Scientist: The target is a bacterial toxin of the RelE/ParE family, from a type II toxin-antitoxin system, and the binder is a nanobody.

Target sequence: MAYRIQFTRDGLKDAKALPRNVKNSLARELKAILARNPTSSSEALREPLAGWRTFHWGKYRVVFKLYDDLQIIAVAGIGKHSSHAIQDIYKRLEELAKTGRLAEKIVAALRGFSESEK

Starting nanobody: QVQLVESGGGLVQAGGSLRLSCAASGFTEDVWRMEWYRQAPGKEREGVASIWTGGHGTRYADSVKGRFTISRDNAKNTVYLQMNSLKPEDTAVYYCNVQAGGLFEEPKNYWGQGTQVTVSA

Modelled complex:
């Protein structure tokens, strides 16, 4: 049973900024590999991002959190594996972890009806 | 072309049962979830039941819990609403909603035409 991939606003922004050929190839890989085997195909991150995971695809990293009760993968960032790009992703995700709101907002939205979430 | 074909509505006595169906076809993108809504005269449209395509995360409005069951047949790409112990308060037009979209896109909502359910005292 494949997991549902959802994006945070920032994660979706990262995905949309990818070159078209990269975006298409990554979408196939996310569906074929990550969605089917999210734990075995990814690695847990350490402090300060404990509770988050990373999926490695070529020079790209996809940073996400698992919600097993909903079978959902919440992607919060996509970036190239370099010291600069990784640090920028980690800074952004560290701010998300401090607020907590964005990941919880996505989960709350997914637990309610699509039209009546407000 | 996307099509949502609803069926199974009608007139039934209080305490009776109906089974609604919504056959979904023509989607070229992933279906994210399928839902039933209803709108009674003079009231706002409300969510009734929801099911994710992964098979988990069914949800029900409080007013229908224990009486209504949402299910899906993946082979037929069809969602069902089994409505038991019907009450006059369940009288409404029932709408199928399908949320679908590409992986990197905002999801779109698709609506059926609605099917009338009338529960007489």
């Amino acid at each position: 049973m494949a997991y549902r991939i959802q994006f945070t606003r920032d994660g979706l922004k990262d995905a949309k900024a990818l070159p078209r050929n990269v975006k298409n190839s990554l979408a196939r890989e996310l569906k074929a590999i990550l969605a089917r085997n999210p734990t075995s195909s990814s690695e847990a991150l350490r402090e300060p991002l404990a509770g988050w995971r990373t999926f490695h695809w070529g020079k790209y990293r996809v940073v996400f959190k698992l919600y097993d009760d909903l079978q959902i993968i919440a992607v919060a960032g996509i970036g190239k594996h370099s010291s600069h790009a990784i640090q920028d992703i980690y800074k952004r995700l560290e701010e998300l972890a401090k607020t907590g709101r964005l990941a919880e907002k996505i989960v709350a939205a997914l637990r309610g009806f699509s039209e009546s979430e407000k | 072309q996307v099509q949502l074909v609803e069926s199974g509505g009608g007139l039934v006595q209080a305490g009776g049962s109906l089974r609604l169906s919504c056959a979904a076809s023509g989607f070229t993108e992933d279906v994210w979830r399928m839902e039933w809504y209803r709108q009674a005269p003079g009231k706002e449209r409300e969510g009734v039941a929801s099911i994710w395509t992964g098979g988990h995360g069914t949800r029900y409005a409080d007013s229908v819990k224990g009486r209504f069951t949402i299910s899906r047949d993946n082979a037929k790409n069809t969602v069902y609403l089994q409505m038991n112990s019907l009450k006059p308060e369940d009288t409404a037009v029932y709408y199928c909603n399908v949320q679908a979209g590409g992986l990197f896109e905002e999801p779109k909502n698709y609506w059926g035409q609605g099917t009338q359910v009338t529960v007489s005292a």

What does the site look like?

Colleague: It spans the toxin's N-terminal strand around R4, a hydrophobic patch around F7 and A27, the L70 to I72 segment, and the tail from L110 to E115. Numbering runs sequentially along each chain, with no antibody scheme. The structures and binding effects may be plausible, but all are computed rather than measured.

Scientist: The starting nanobody is our reference until a design betters it. Do the mutations W52Y and G54R together sacrifice predicted binding strength?

Colleague: No, predicted strength improves. In CDR2, Y52 keeps the tryptophan's hydrogen bond to the target's L110 backbone but rests against L70 and I72 instead of R4 and L110. G54 only grazed target M1, whereas R54 hydrogen-bonds to the A2 backbone and lies along R4. Binder D30 loses its salt bridge to target K31. The arginine's reach may help, but the credit belongs to the pair, and this design becomes the reference.

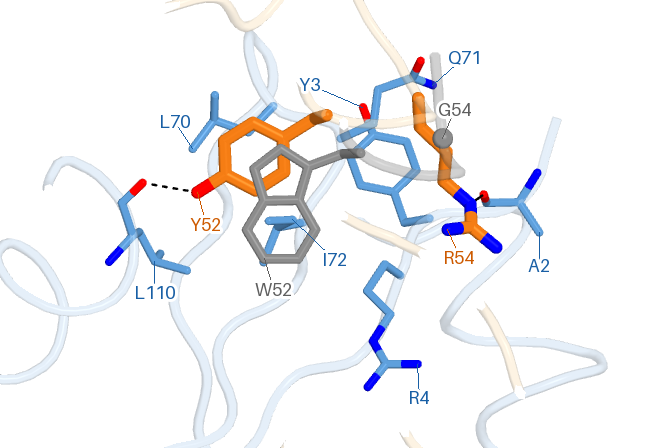
W52Y and G54R near target A2, R4, L70, I72 and L110, with old side chains gray, new ones orange and target residues blue. Only one of the repeated predictions is pictured each time, with dashes for its possible hydrogen bonds; some don't hold up in repeat predictions, and the text doesn't count them.

Scientist: Explain what Y52F does to predicted binding.

Colleague: It impairs it. Phenylalanine still touches target L70 and now leans on L110, but without a hydroxyl it cannot hydrogen-bond to the L110 backbone. That bond probably matters, so Y52 stays.

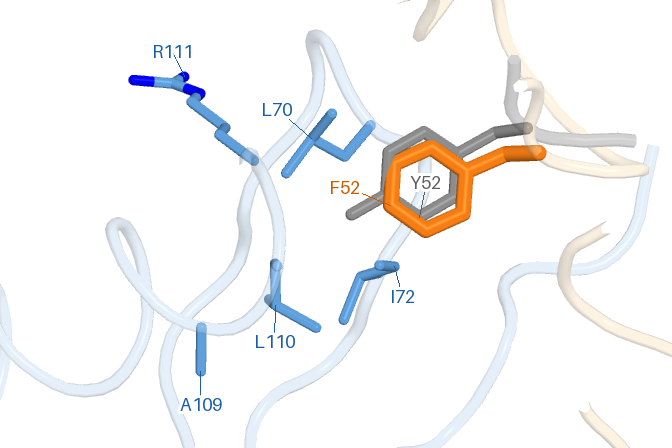
Y52F beside target L70, I72 and L110.

Scientist: In what direction, if any, would R54G with Q99N move predicted binding?

Colleague: Sharply downward, and the model cannot place the nanobody reliably. Glycine removes the side chain that reached target A2 and R4, while Q99, in CDR3, only brushed S114. Losing the arginine is a plausible cause, but the two mutations cannot be separated here.

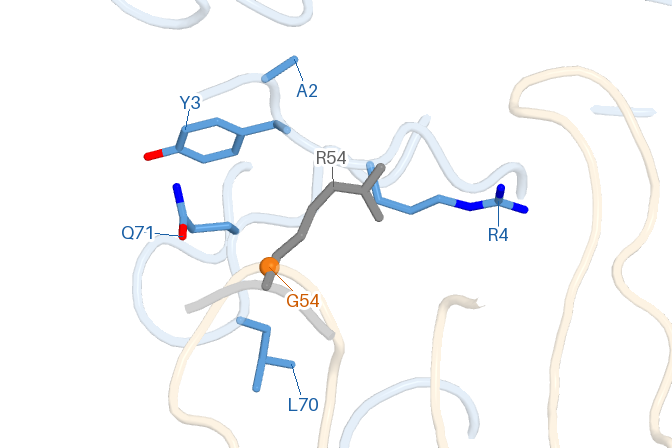
R54G, laid onto the earlier design's pose, near target A2, R4 and Q71.

Scientist: If the binder carried E106N, would its predicted binding get stronger?

Colleague: No, it would weaken instead. E106 in CDR3 rests against target L12, whereas the shorter asparagine only skims L12 and K16. Glutamate's length, or its charge near that lysine, may be useful.

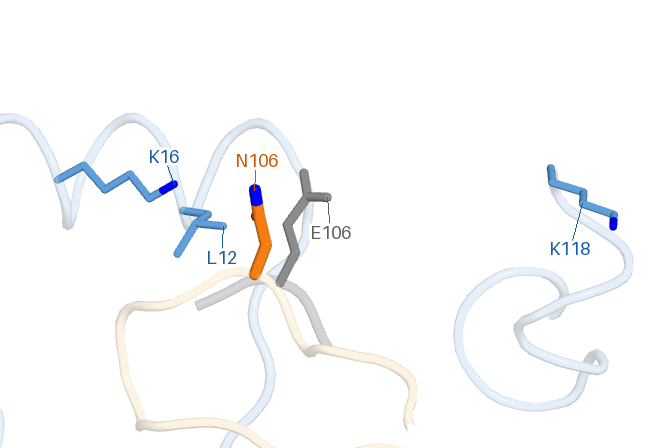
E106N near target L12 and K16.

Scientist: Does F104S sacrifice predicted strength?

Colleague: Yes, a great deal, and no dependable pose remains. The CDR3 ring of F104 nestles among target F7, A15, K23 and A27. A small, polar serine would presumably leave that largely hydrophobic hollow unfilled.

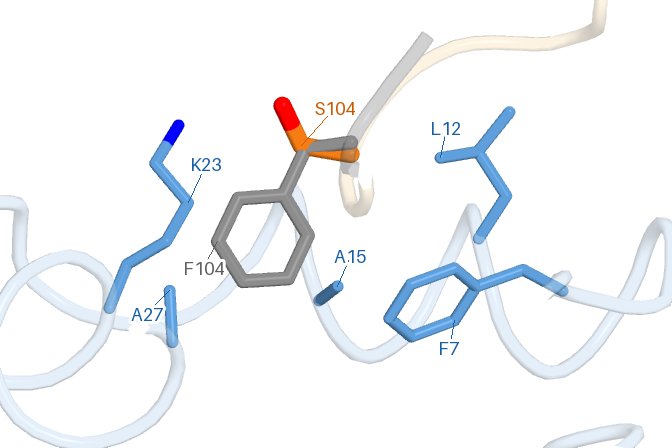
F104S among target F7, A15, K23 and A27.

Scientist: Explain what G55I with L103Q does in the predictions.

Colleague: It severely impairs binding, leaving the pose uncertain. In the reference, the backbone of G55 in CDR2 hydrogen-bonds to target Q71, and L103 in CDR3 sits against I5, F7, A27 and K31. Isoleucine could strain the loop, and glutamine puts a polar group on a greasy surface. Either could be responsible.

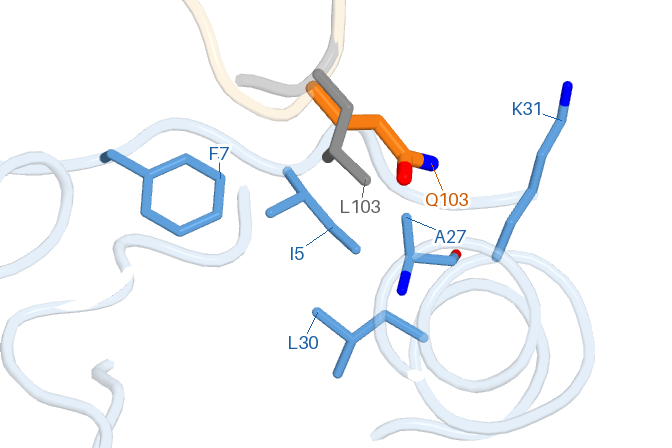
L103Q near target I5, F7, A27 and K31.

Scientist: Which way, if at all, would N109V move predicted binding?

Colleague: Neither way; it stays about put. The CDR3 asparagine hydrogen-bonds to target S114, and valine makes only glancing contact there. That bond seems dispensable, perhaps because other binder residues also hold S114. The reference is unchanged.

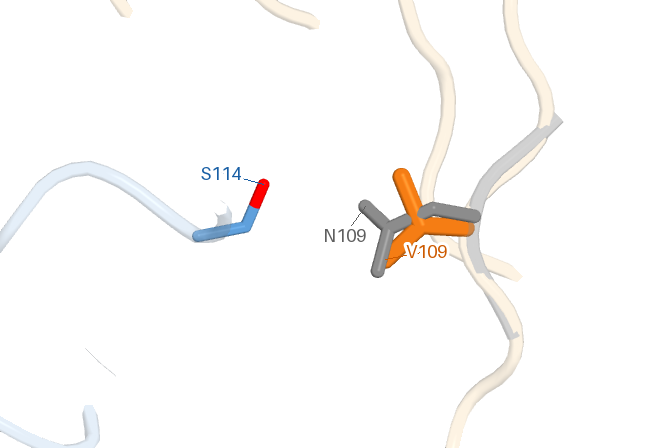
N109V beside target S114.

Scientist: If the binder carried G101S, would it be expected to bind more strongly?

Colleague: Yes, it would. G101 in CDR3 hydrogen-bonds to target R4 through its backbone, and serine brings a hydroxyl that bonds to R4 as well. Binder R54 also gains contact with target Y3 and Q71. A small polar group seems to suit this spot, and the design becomes the reference.

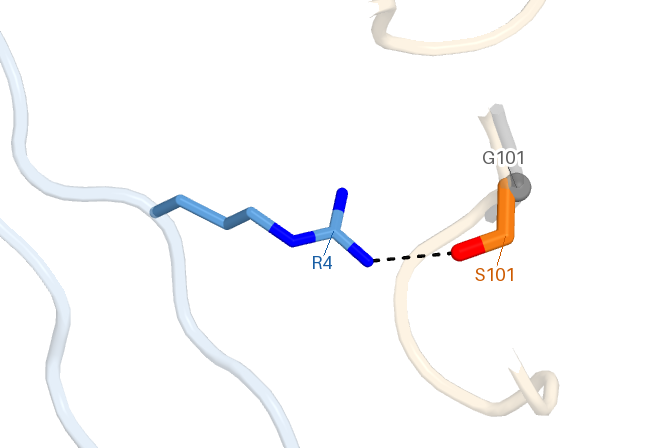
G101S beside target R4.

Scientist: Does S50L cost any predicted strength?

Colleague: No, strength improves. Both side chains at this CDR2 position touch target F113, but leucine offers the ring a larger nonpolar surface, which probably explains the gain. Elsewhere, binder W32 now meets target L110 and binder P107 meets Q6, though E35 loses touch with F113. L50 is carried forward in the new reference.

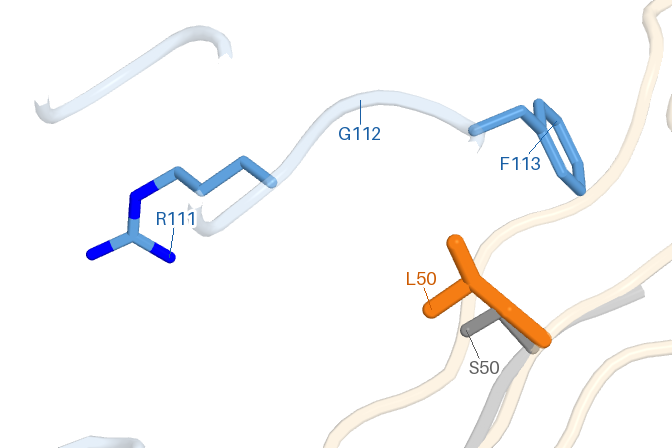
S50L near target R111, G112 and F113.

Scientist: Explain what P107S does to modelled binding.

Colleague: It leaves it essentially unchanged. Serine gives up the CDR3 proline's contact with target Q6 and only grazes R4, while hydrogen bonds around S114 are reshuffled. The Q6 contact seems to add little, and the reference stands.

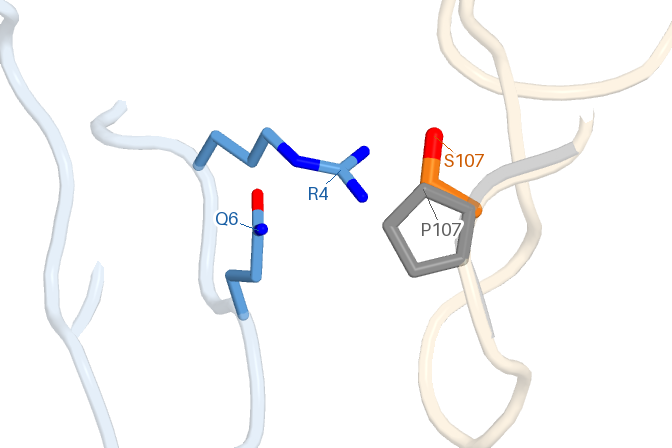
P107S near target R4 and Q6.

Scientist: In what direction, if any, would G102D shift predicted binding?

Colleague: No real direction. Neither residue makes lasting contact with the target from this CDR3 position, which probably explains why a charge is tolerated. The reference keeps its glycine.

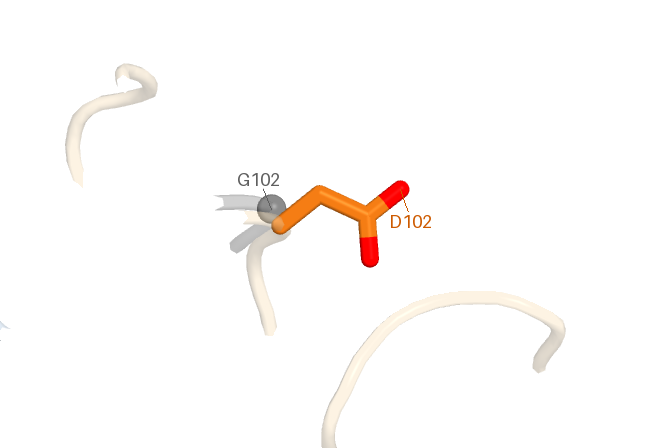
G102D, with no target residue close enough to be drawn.

Scientist: With L50F, would predicted binding get stronger?

Colleague: No, it would weaken. Phenylalanine keeps the contact with target F113 and extends to R111 and G112, while binder P107 loses Q6. Extra contact is not necessarily a better fit: the rigid ring may crowd a space that suits leucine. L50 stays.

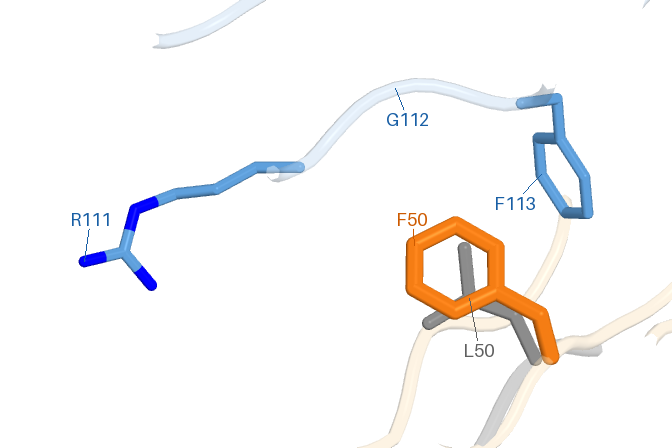
L50F against target R111, G112 and F113.

Scientist: Do R54N and E106P together sacrifice predicted strength?

Colleague: Yes, heavily. R54 lies against target M1, R4 and Q71 and bonds to the A2 backbone; asparagine trades all that for a hydrogen bond to the L70 backbone. Binder D30 also loses a salt bridge to R4. Proline at 106 still touches target L12, so the contacts point toward position 54, though proline could also distort CDR3.

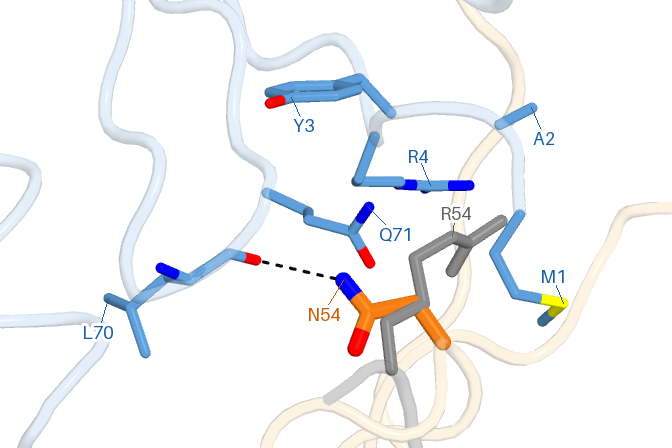
R54N near target M1, A2, R4, L70 and Q71.

Scientist: Explain what Y52N with R54G does to expected binding.

Colleague: It impairs it greatly. N52 loses the bond to the target's L110 backbone and scarcely reaches L70, while G54 retains only a faint contact with Q71. Binder D30 regains its salt bridge to target K31, but CDR2 has lost much of its hold. How the loss divides between the mutations is unknown.

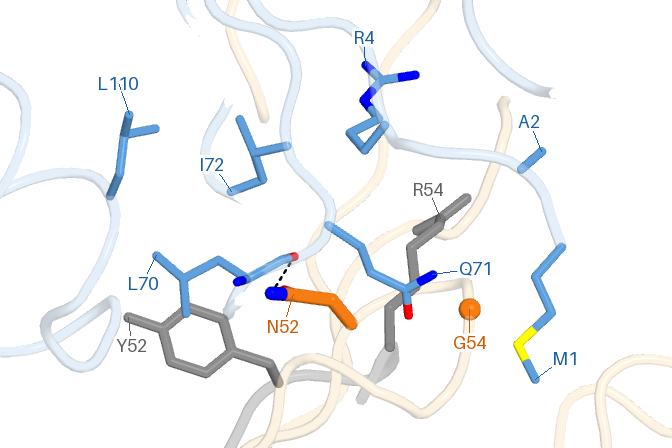
R54G and Y52N near target A2, R4, L70, Q71 and L110.

Scientist: Which way, if any, would S101T move predicted binding?

Colleague: Steeply downward. Serine bonds to target R4 through both backbone and side chain, whereas threonine loses those bonds and merely brushes R4 and Q6. The positive charges of binder R54 and target R4 also end up close together. Since glycine and serine both fit, the branching methyl group is the likely problem.

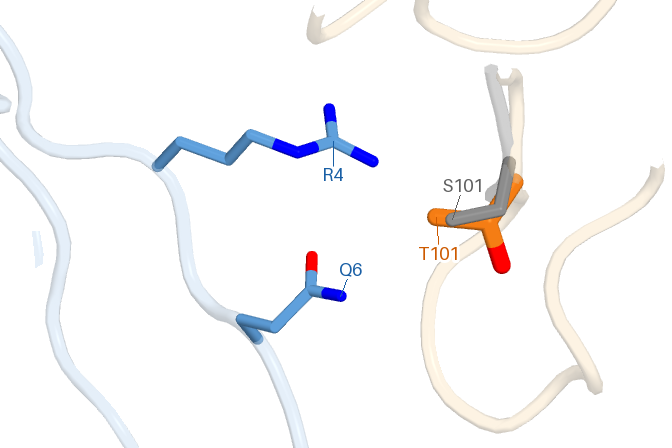
S101T near target R4 and Q6.

Scientist: If the binder carried R54F alone, would predicted binding get stronger?

Colleague: No, it would be much weaker, with no trustworthy pose. Phenylalanine cannot reproduce the hydrogen bond to the target's A2 backbone, and its ring may fit poorly among M1, R4 and Q71. This single mutation suggests that bulk cannot replace arginine's flexible reach and polar tip.

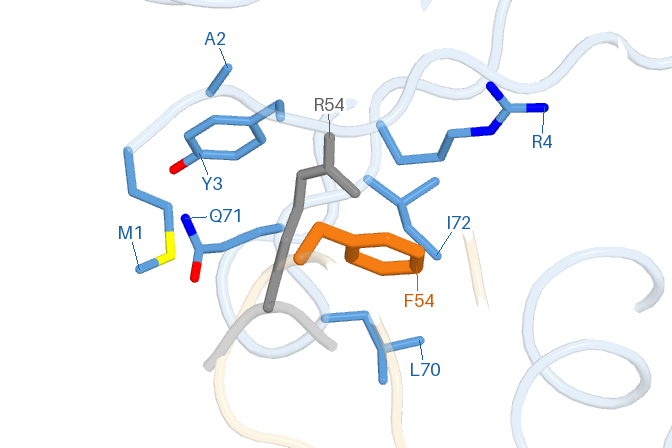
R54F near target M1, A2, R4 and Q71.

Scientist: Does F104L sacrifice predicted strength?

Colleague: Yes, it does. Leucine keeps contact with target F7 and K23 but loses A15 and A27. It is hydrophobic, which may be why the pose survives, yet it seems too small to fill the hollow as the ring does.

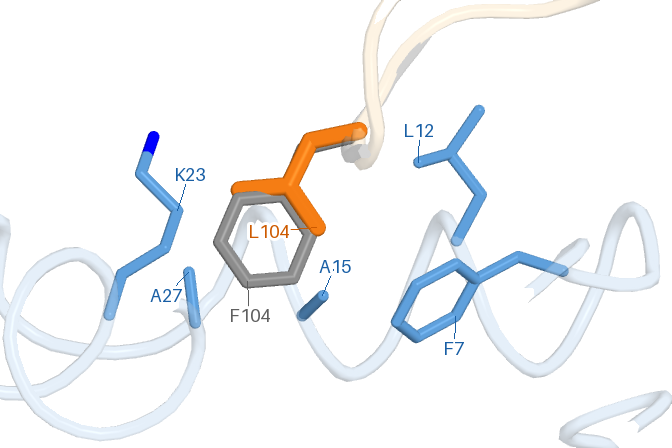
F104L among target F7, A15, K23 and A27.

Scientist: Explain what F104E does to predicted binding.

Colleague: It impairs it badly, and the model finds no convincing placement. Glutamate would put a charge where the ring meets target F7, A15 and A27. Burying it is probably costly, even with K23 nearby.

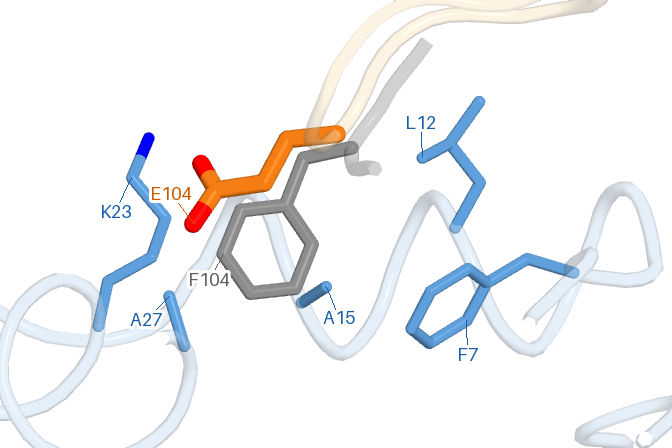
F104E, laid onto the earlier design's pose, near target F7, A15, K23 and A27.

Scientist: In what direction, if any, would G47D move predicted binding?

Colleague: Far downward. This framework glycine hardly meets target F113, whereas aspartate presses against it. Binder R33 loses hydrogen bonds to target G112 and S114, and binder E35 loses its bond to S114. A carboxylate beside the ring may unsettle the tail's fit, so G47 stays.

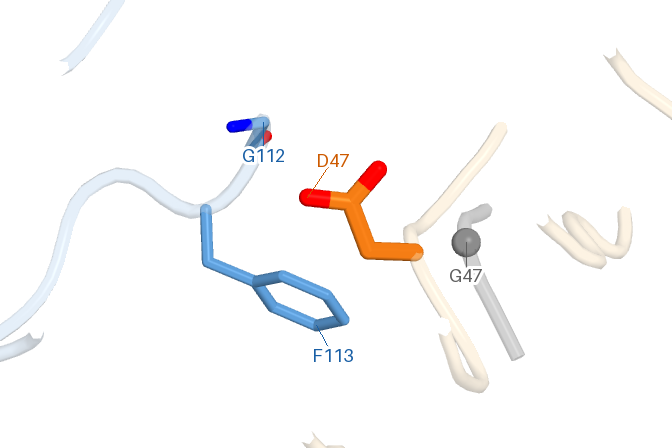
G47D near target G112 and F113.

Scientist: Which design comes out best overall?

Colleague: The one carrying S50L, W52Y, G54R and G101S. It is predicted to bind far better than the start, though its modelled interface is only moderately certain.

Its sequence is: QVQLVESGGGLVQAGGSLRLSCAASGFTEDVWRMEWYRQAPGKEREGVALIYTRGHGTRYADSVKGRFTISRDNAKNTVYLQMNSLKPEDTAVYYCNVQASGLFEEPKNYWGQGTQVTVSA

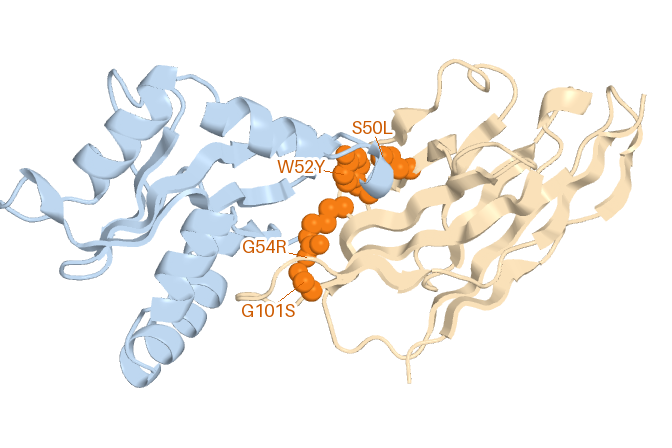
The whole final complex, with the target pale blue, the binder pale orange and side chains that differ from the start as orange spheres.

Scientist: So what does this target want from a binder?

Colleague: At the patch around target F7, the predictions favor an aromatic ring at binder position 104. Hydrophobic L103 sits alongside, though it is never changed alone, and glutamate beats asparagine at 106. Along the target's N-terminal strand, they favor arginine at 54, reaching the A2 backbone, and a small, unbranched serine at 101, bonding to R4.

At the target's tail, they favor tyrosine at 52, whose hydroxyl bonds to the L110 backbone, and a medium-sized hydrophobic leucine at 50 against F113. Binder R33, E35 and Y37 also hydrogen-bond to the tail, though no mutation tests them. Binder positions 102, 107 and 109 tolerate the substitutions tried.

The predictions argue against smaller, polar or charged residues at 104, phenylalanine at 50, 52 or 54, threonine's branching at 101, and an acidic side chain at 47 beside the target's F113.